Q: The target is a stress-response A/B barrel domain-containing protein.

Target sequence: MINHTVLFKLKEETTATQKQELIDALQALGGKIDELKEIQVKENFSDRSKGFDVVLYSIFDSKADLESYQVHPAHVKVVGENVKPILADILVADIEY

Starting nanobody, numbered sequentially along the chain: DVQLVESGGGLVQPGGSLRLSCAASGRTFSIAEMGWFRQAPGKEREFIGAIWLPEDIPYYALSEYGRFTISRDNSKNTLYLQMNSLRPEDTAVYYCAADRNPQALLARDYGYWGQGTLVTVSS

The predicted pose of the binder on its target:
Amino acid sequence: MINHTVLFKLKEETTATQKQELIDALQALGGKIDELKEIQVKENFSDRSKGFDVVLYSIFDSKADLESYQVHPAHVKVVGENVKPILADILVADIEY
Amino acid sequence: DVQLVESGGGLVQPGGSLRLSCAASGRTFSIAEMGWFRQAPGKEREFIGAIWLPEDIPYYALSEYGRFTISRDNSKNTLYLQMNSLRPEDTAVYYCAADRNPQALLARDYGYWGQGTLVTVSS
């Protein structure tokens, strides 16, 4: 099993609408990509977030399934349209269990 | 290796149009993504849009809706940026970028860059 966790820091000028659209678009991937076994996309409420305001939690059966997800047309579209335009920084944790 | 060369920049009046080109050469068959960034004086590089080459899927930054179109000519390994309804705020150096991996999310993640071409929008 693979846990793929992503922390997003968004640009200062990002609007509340752009943030919500990013959350909704990423969450909707759960219905579009078979390899994506579980996904939750939520706002980070920690006062130790260091500006990483959005968190994506996901589960895959294997590293190969994670790779398939990353190149899936639906994922590529969301990354290009909703993530890249407003992203300031990112942290990714991939763990196998 | 991959080499990228932009062309087509210049001076244009507000409301005008300009088409930028990016010629790719070298080991180009394994490039997964090609795209455009711009950098205005004193600002960070800004993502404009890209095309995911395996499926020929274009995508754009929201702020550039409807004014810019990305296309390519695969037979010439050339990426285009068609810019319409240009405004003074579009004045910047425009860069072509490419990477072998669609996981490139930030400008610093792209492995290949052109030298840039200057676009000046001024009356």

A: All structures and outcomes here are computed, not measured, and real binding may differ.

Q: The first substitution is L105->F in CDR3. The starting design has no reliable pose, so the leucine's contacts are unknown. How does this variant stack up on predicted binding?

A: Ahead of the start, so it becomes the parent for further substitutions. F105 rests against the target's V79, L87 and I90, a hydrophobic patch that plausibly suits a large nonpolar ring.

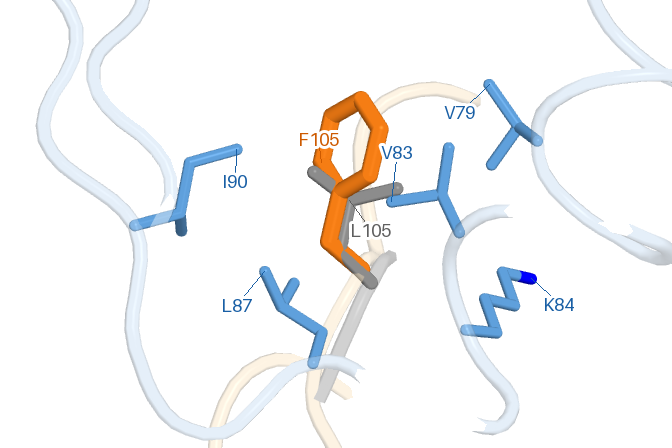
L105->F, with the old side chain gray, the new one orange, and target residues V79, V83, K84, L87 and I90 blue. Throughout, dashed lines are the polar contacts of just the one model drawn; a bond that most other predictions lack is treated as absent in the text.

Q: In CDR3, P102 touches target V71, and R108 forms a salt bridge with target D89. Do P102->E and R108->M leave affinity intact?

A: No, predicted affinity drops sharply, and the parent stays. The variant has no dependable pose. Losing the charge pair or putting an acid beside a valine could each be responsible.

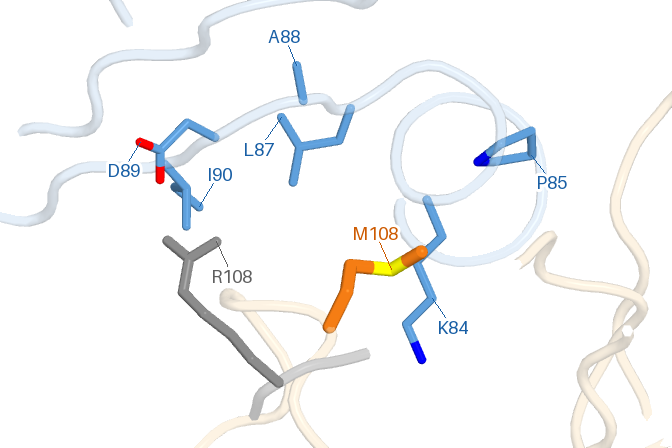
R108->M overlaid on the parent's pose, near target L87, A88, D89 and I90.

Q: M34 in CDR1 has no stable target contact, while I57 in CDR2 lies against target P73. Do M34->V and I57->L make a better or a worse binder?

A: A better one, as predicted, and both carry forward. L57 still meets target P73, and V34 makes no lasting contact, so the contacts don't explain the gain.

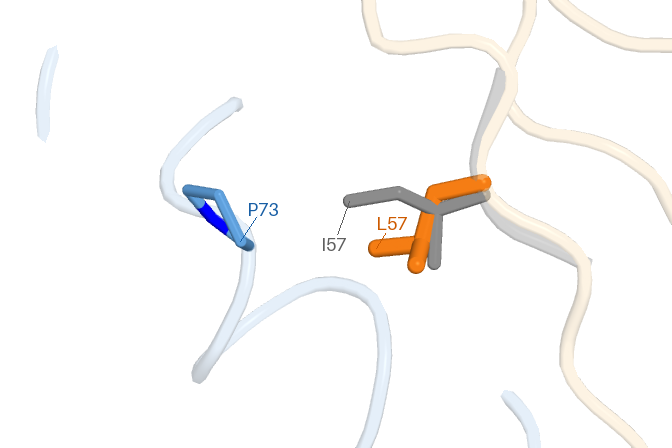
I57->L beside target P73.

Q: L106 in CDR3 lies along target L87, A88 and D89. Should I prioritize L106->Y?

A: No, keep the parent; predicted binding falls steeply. No clear pose emerges, perhaps because tyrosine is too bulky for the place leucine occupies.

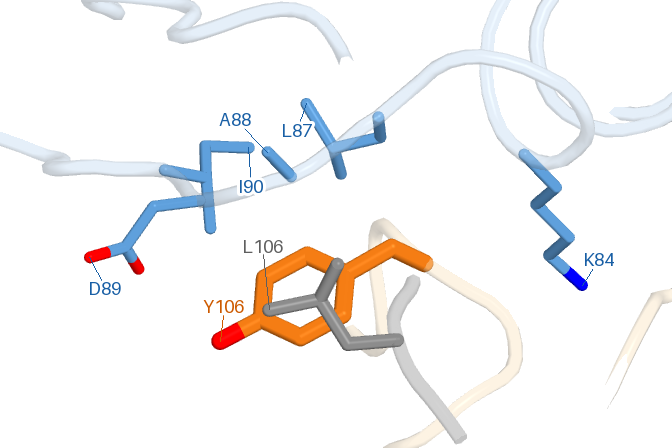
L106->Y with target L87, A88 and D89.

Q: W52 in CDR2 touches target V71 and V76, and Q103 in CDR3 touches target Q70. Will the target be bound less tightly after W52->Y and Q103->L?

A: No, more tightly in the prediction, making this the parent. Y52 keeps target V76 and hydrogen-bonds to the backbone of target V71, while L103 stays against target Q70. The new bond may help, but neither substitution is tested alone.

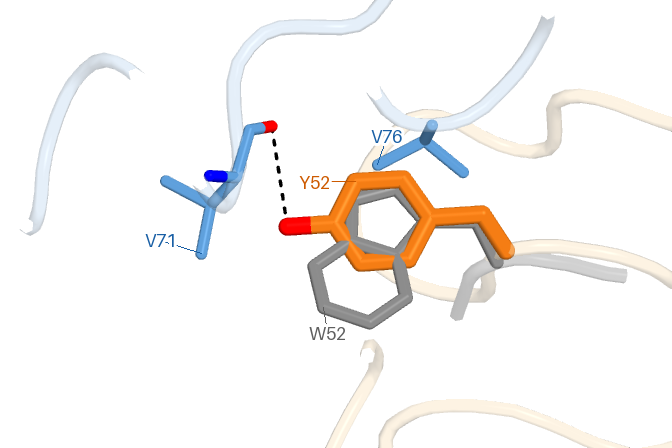
W52->Y with target V71 and V76.

Q: The binder's P102 now only grazes target V71 and K84. True or false: P102->V would cost some binding.

A: False; it gains predicted binding and is kept. V102 settles against target V76, so a small branched side chain may fit this helical surface better than proline's ring. The gain comes despite binder Y59 losing its hydrogen bond to target K84.

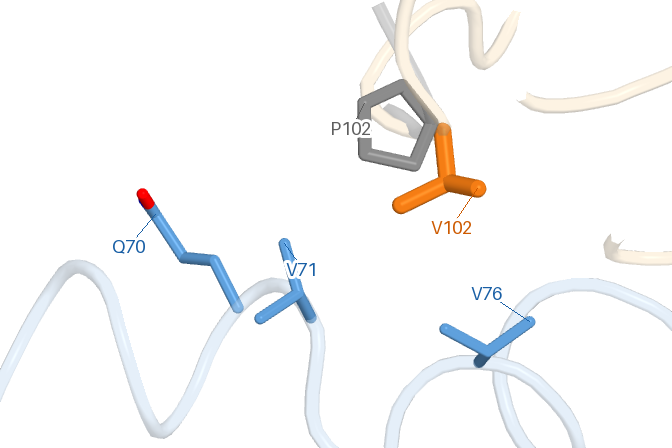
P102->V with target Q70, V71 and V76.

Q: D56 in CDR2 has no persistent contact with the target. Does D56->G leave affinity intact?

A: No, computed affinity drops a long way, so D56 stays. Glycine makes no stable contact either, but binder Y52 loses its bond to target V71, and binder E55 and L57 come off target P73. Glycine's flexibility probably unsettles the loop that positions them.

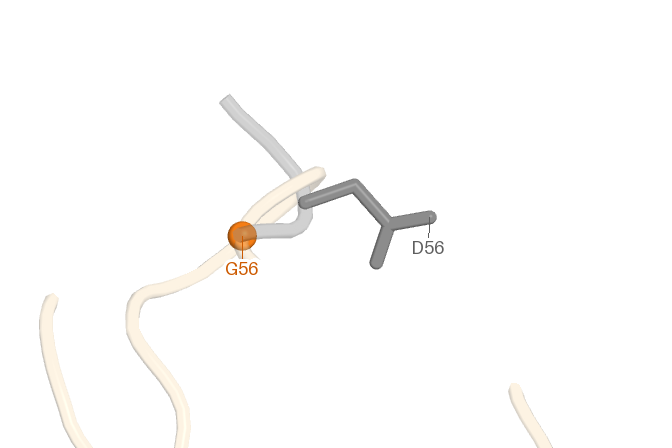
D56->G, with no target residue near enough to draw.

Q: I31 in CDR1 lacks a stable contact, while Y52 bonds to target V71 and touches target V76. Do I31->L and Y52->V give a better or a worse binder?

A: A better one by prediction, and the new parent. V52 sits against target V71. Binder L57 gains target V76, and binder Y59 packs against and hydrogen-bonds to target K84. Meanwhile binder F47, E55 and Y59 let go of target P85, P73 and E81, respectively. This rearrangement may underlie the gain, which can't be assigned to either substitution.

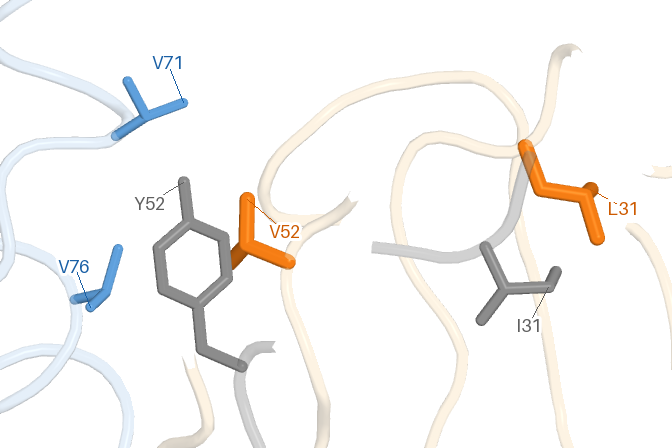
Y52->V and I31->L, with target V71 and V76.

Q: Y59 in CDR2 touches target V76 and G80 as well as K84, and F105 covers target V79, V83, L87 and I90. Should I prioritize Y59->M with F105->M?

A: No particular reason; predicted binding is about unchanged, and the parent stays. Both methionines keep the same packing partners, though the hydrogen bond to target K84 goes and binder V52 leaves target V71. Nonpolar coverage seems to matter more here than aromatic rings.

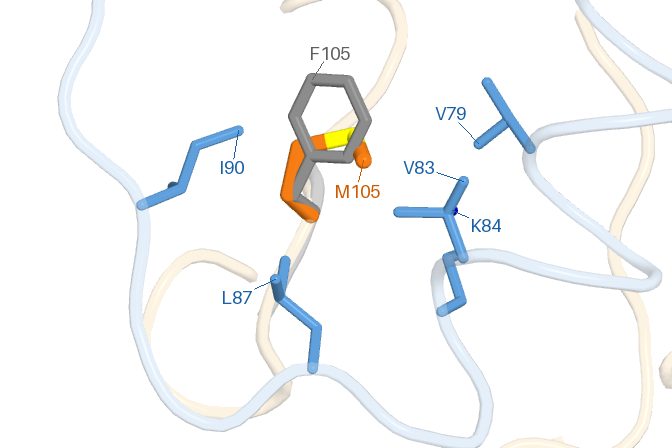
F105->M among target V79, V83, L87 and I90.

Q: With F105 on that same hydrophobic patch, will the target be bound less tightly after F105->W?

A: No, about equally tightly in the model, so F105 remains. Tryptophan reaches the same target residues, suggesting that the patch accepts extra bulk without rewarding it.

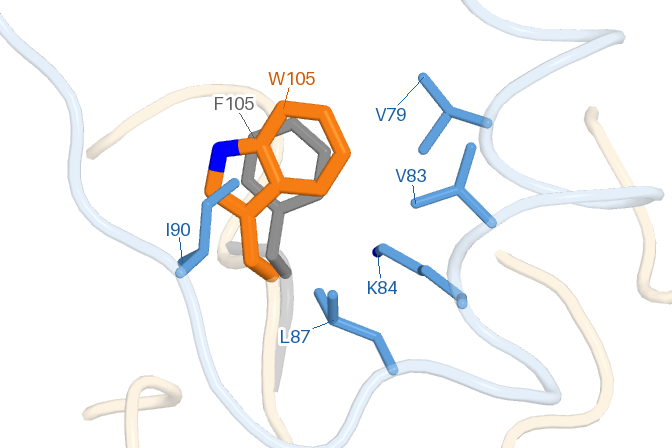
F105->W among target V79, V83, L87 and I90.

Q: Binder V102 now touches target V71, and L106 lies along target L87, A88 and D89. True or false: V102->L with L106->E would cost binding.

A: True, much of the predicted binding is lost, and neither is kept. The pose becomes uncertain. Glutamate may be repelled by target D89, although crowding from the larger L102 could also contribute.

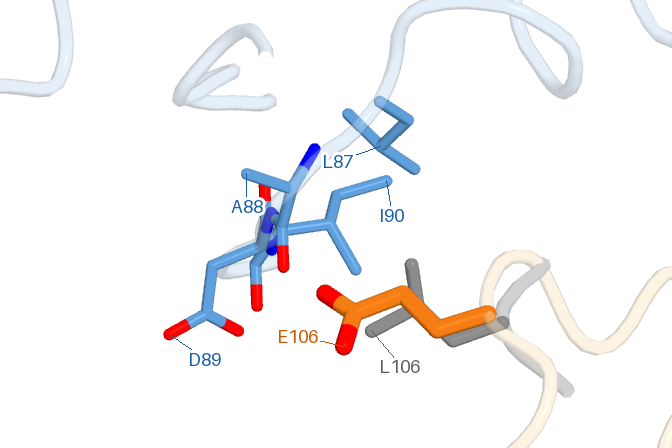
L106->E with target L87, A88, D89 and I90.

Q: Binder L57 touches target P73 and V76, and L106 has the same partners as before. How does L57->F with L106->R stack up against the parent?

A: Far behind on predicted binding, with no trustworthy pose, so it is dropped. Arginine could in principle pair with target D89, yet this variant fares badly, like those with tyrosine or glutamate there. That suggests position 106 needs leucine's size and nonpolar character, though F57 may share the blame.

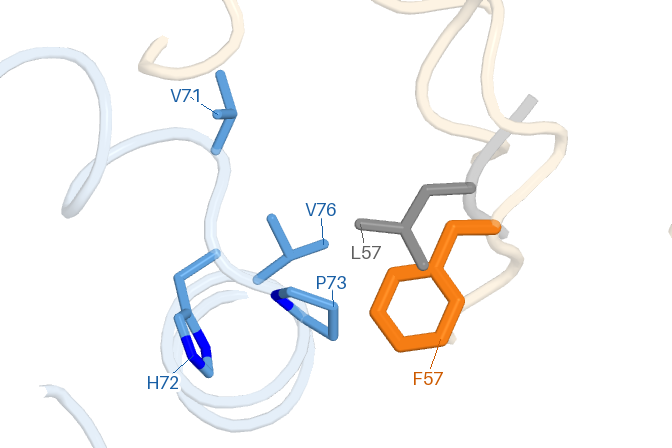
L57->F with target V71, H72, P73 and V76.

Q: V52 touches target V71, and F105 covers the hydrophobic patch. Do the reversions V52->Y and F105->L leave affinity intact?

A: Yes, predicted affinity holds, and the parent is unchanged. Y52 regains its bond to target V71 and its contact with V76, and the surrounding contact shifts seen with I31->L and Y52->V reverse. L105 touches target K84, L87 and I90. Phenylalanine's early advantage may depend on context, or Y52 may offset its loss.

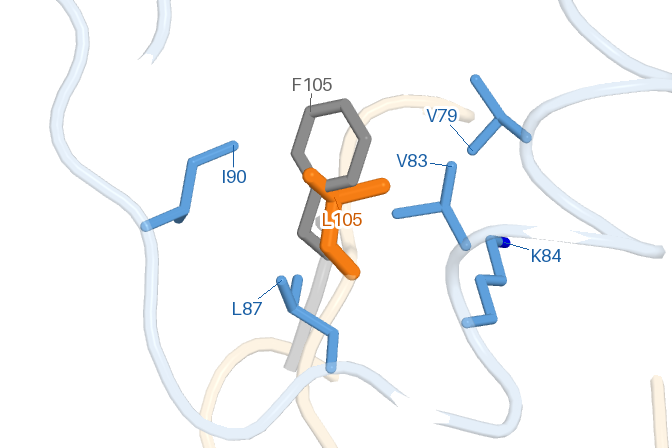
F105->L with target V79, V83, K84, L87 and I90.

Q: In CDR3, V102 touches target V71, and L103 now touches target V79. Do V102->T and L103->T make the binder better or worse?

A: Much worse in the prediction, so both are discarded. T102 hydrogen-bonds to the backbone of target Q70 and touches target V76, T103 meets target Q70, and binder V52 loses target V71. The new bond apparently can't repay the lost nonpolar packing and the cost of burying hydroxyls.

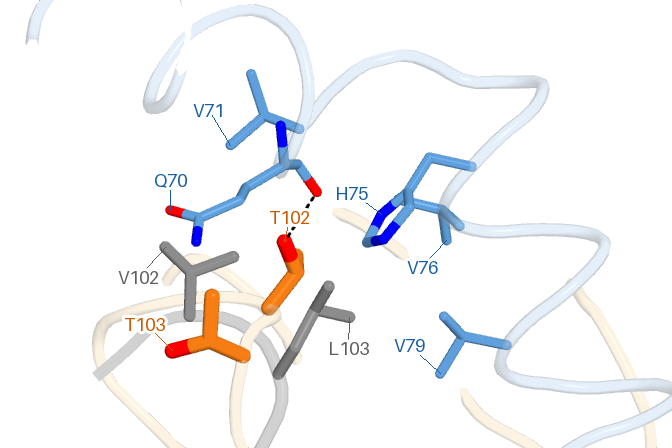
V102->T and L103->T with target Q70, V71, V76 and V79.

Q: E33 in CDR1 forms a salt bridge with target K84, and L103 rests on target V79. Should I prioritize E33->L with L103->V?

A: No, stay with the parent; expected binding falls heavily. The binder can't be placed reliably. Leucine cannot balance the lysine's charge, a likely cause, though the shorter V103 may also lose packing.

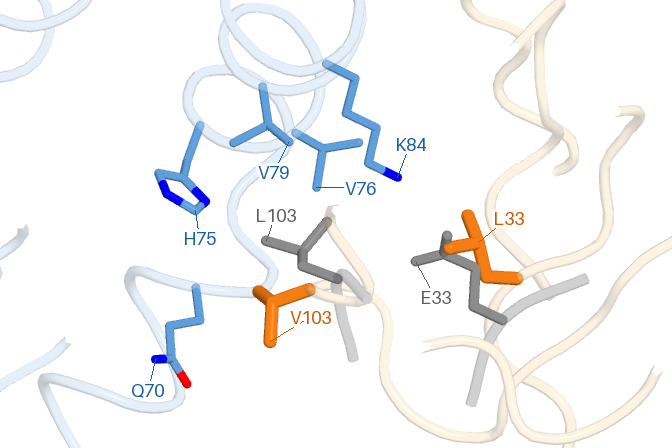
L103->V and E33->L with target Q70, V76, V79 and K84.

Q: Binder L57 spans target P73 and V76, and V102 meets target V71. Will the target be bound less tightly after L57->V and V102->P?

A: Yes, far less tightly as modelled, so the parent stands. V57 only brushes target V76, while P102 still touches target V71. Valine seems too short at 57, and proline has already fared worse than valine at 102, so both may contribute.

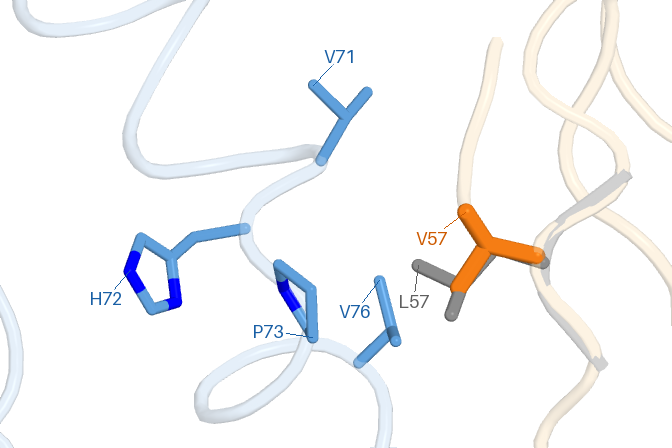
L57->V with target V71, H72, P73 and V76.

Q: Target K84 pairs with binder E33 and hydrogen-bonds with the backbone of A104 in CDR3. True or false: E33->Y with A104->W would cost binding.

A: True, the predicted loss is large, and neither carries forward. No convincing pose remains. Tyrosine removes the charge pair, and tryptophan may be too big to let the binder's backbone approach that lysine.

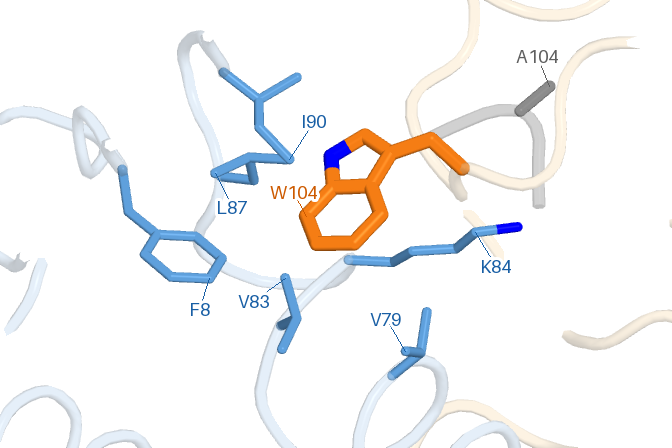
A104->W overlaid on the parent's pose, with target F8, V79, V83, K84, L87 and I90.

Q: In CDR2, V52 touches target V71, while P58 has no stable contact. How does V52->Y with P58->I compare with the parent?

A: It comes out ahead on predicted binding and becomes the parent. Y52 bonds to the backbone of target V71 and touches target V76, while I58 makes no lasting contact. Binder F47 and A61 gain target P85, and binder E55 gains target P73. Binder Y59 leaves target K84, and binder Y60 loses a backbone bond to target E81. Replacing proline might let the loop settle differently, but its effect isn't isolated.

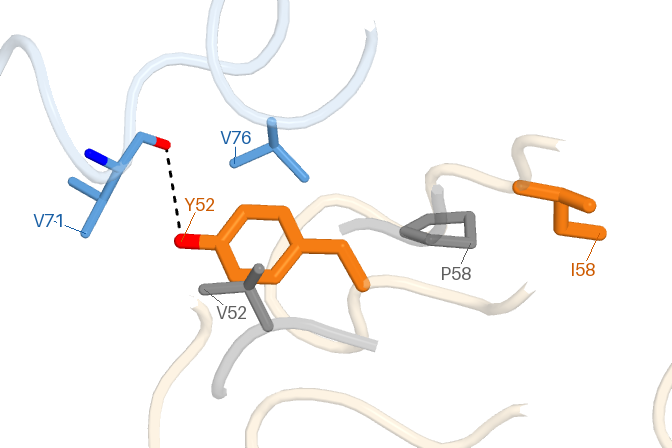
V52->Y and P58->I, with target V71 and V76.

Q: F105 still covers target V79, V83, L87 and I90. Does F105->M alone leave affinity intact?

A: Yes, predicted affinity is about the same, and the parent stays. M105 covers the same patch, while binder V102 trades its contact with target V71 for a backbone hydrogen bond to target K84. A flexible nonpolar chain appears to serve as well as the ring.

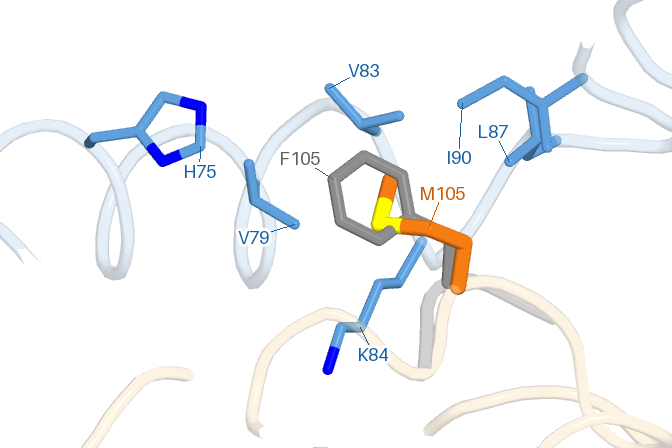
F105->M with target H75, V79, V83, K84, L87 and I90.

Q: Which design is best overall?

A: The variant that adds V52->Y and P58->I. It has a confidently modelled interface and is predicted to bind far better than the start. Altogether it carries I31->L, M34->V, W52->Y, I57->L, P58->I, P102->V, Q103->L and L105->F.

Its sequence: DVQLVESGGGLVQPGGSLRLSCAASGRTFSLAEVGWFRQAPGKEREFIGAIYLPEDLIYYALSEYGRFTISRDNSKNTLYLQMNSLRPEDTAVYYCAADRNVLAFLARDYGYWGQGTLVTVSS

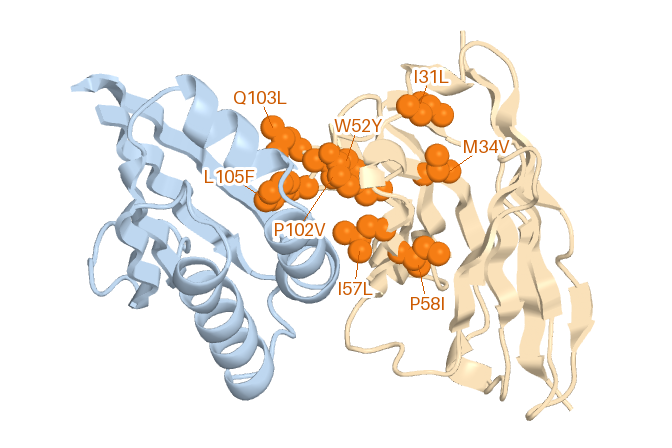
The final complex, with the target pale blue, the binder pale orange and side chains that differ from the start as orange spheres.

Q: What does this target want from a binder?

A: The predictions favor a nonpolar CDR3 stretch: V102 on target V71 and V76, L103 on target Q70, F105 on target V79, V83, L87 and I90, and L106 along target L87 to D89. Position 105 also accepts methionine or tryptophan.

They also favor keeping the salt bridges from binder E33 to target K84 and from binder R108 to target D89. Binder Y110 and the backbone of the small A104 hydrogen-bond to that same lysine.

On the target's helical surface, binder Y52 bonds to the backbone of target V71, binder E55 and L57 cover target P73, and binder Y59 lies over target V76, G80 and E81. Framework F47 and A61 meet target P85, and framework L62 bonds backbone to backbone with target E81.

The clearest things to avoid in the binder are glycine at 56 and tyrosine at 106. Paired substitutions also argue, less directly, against removing either salt bridge, charge at 106, polar residues at 102 and 103, bulk at 104, and valine or phenylalanine at 57.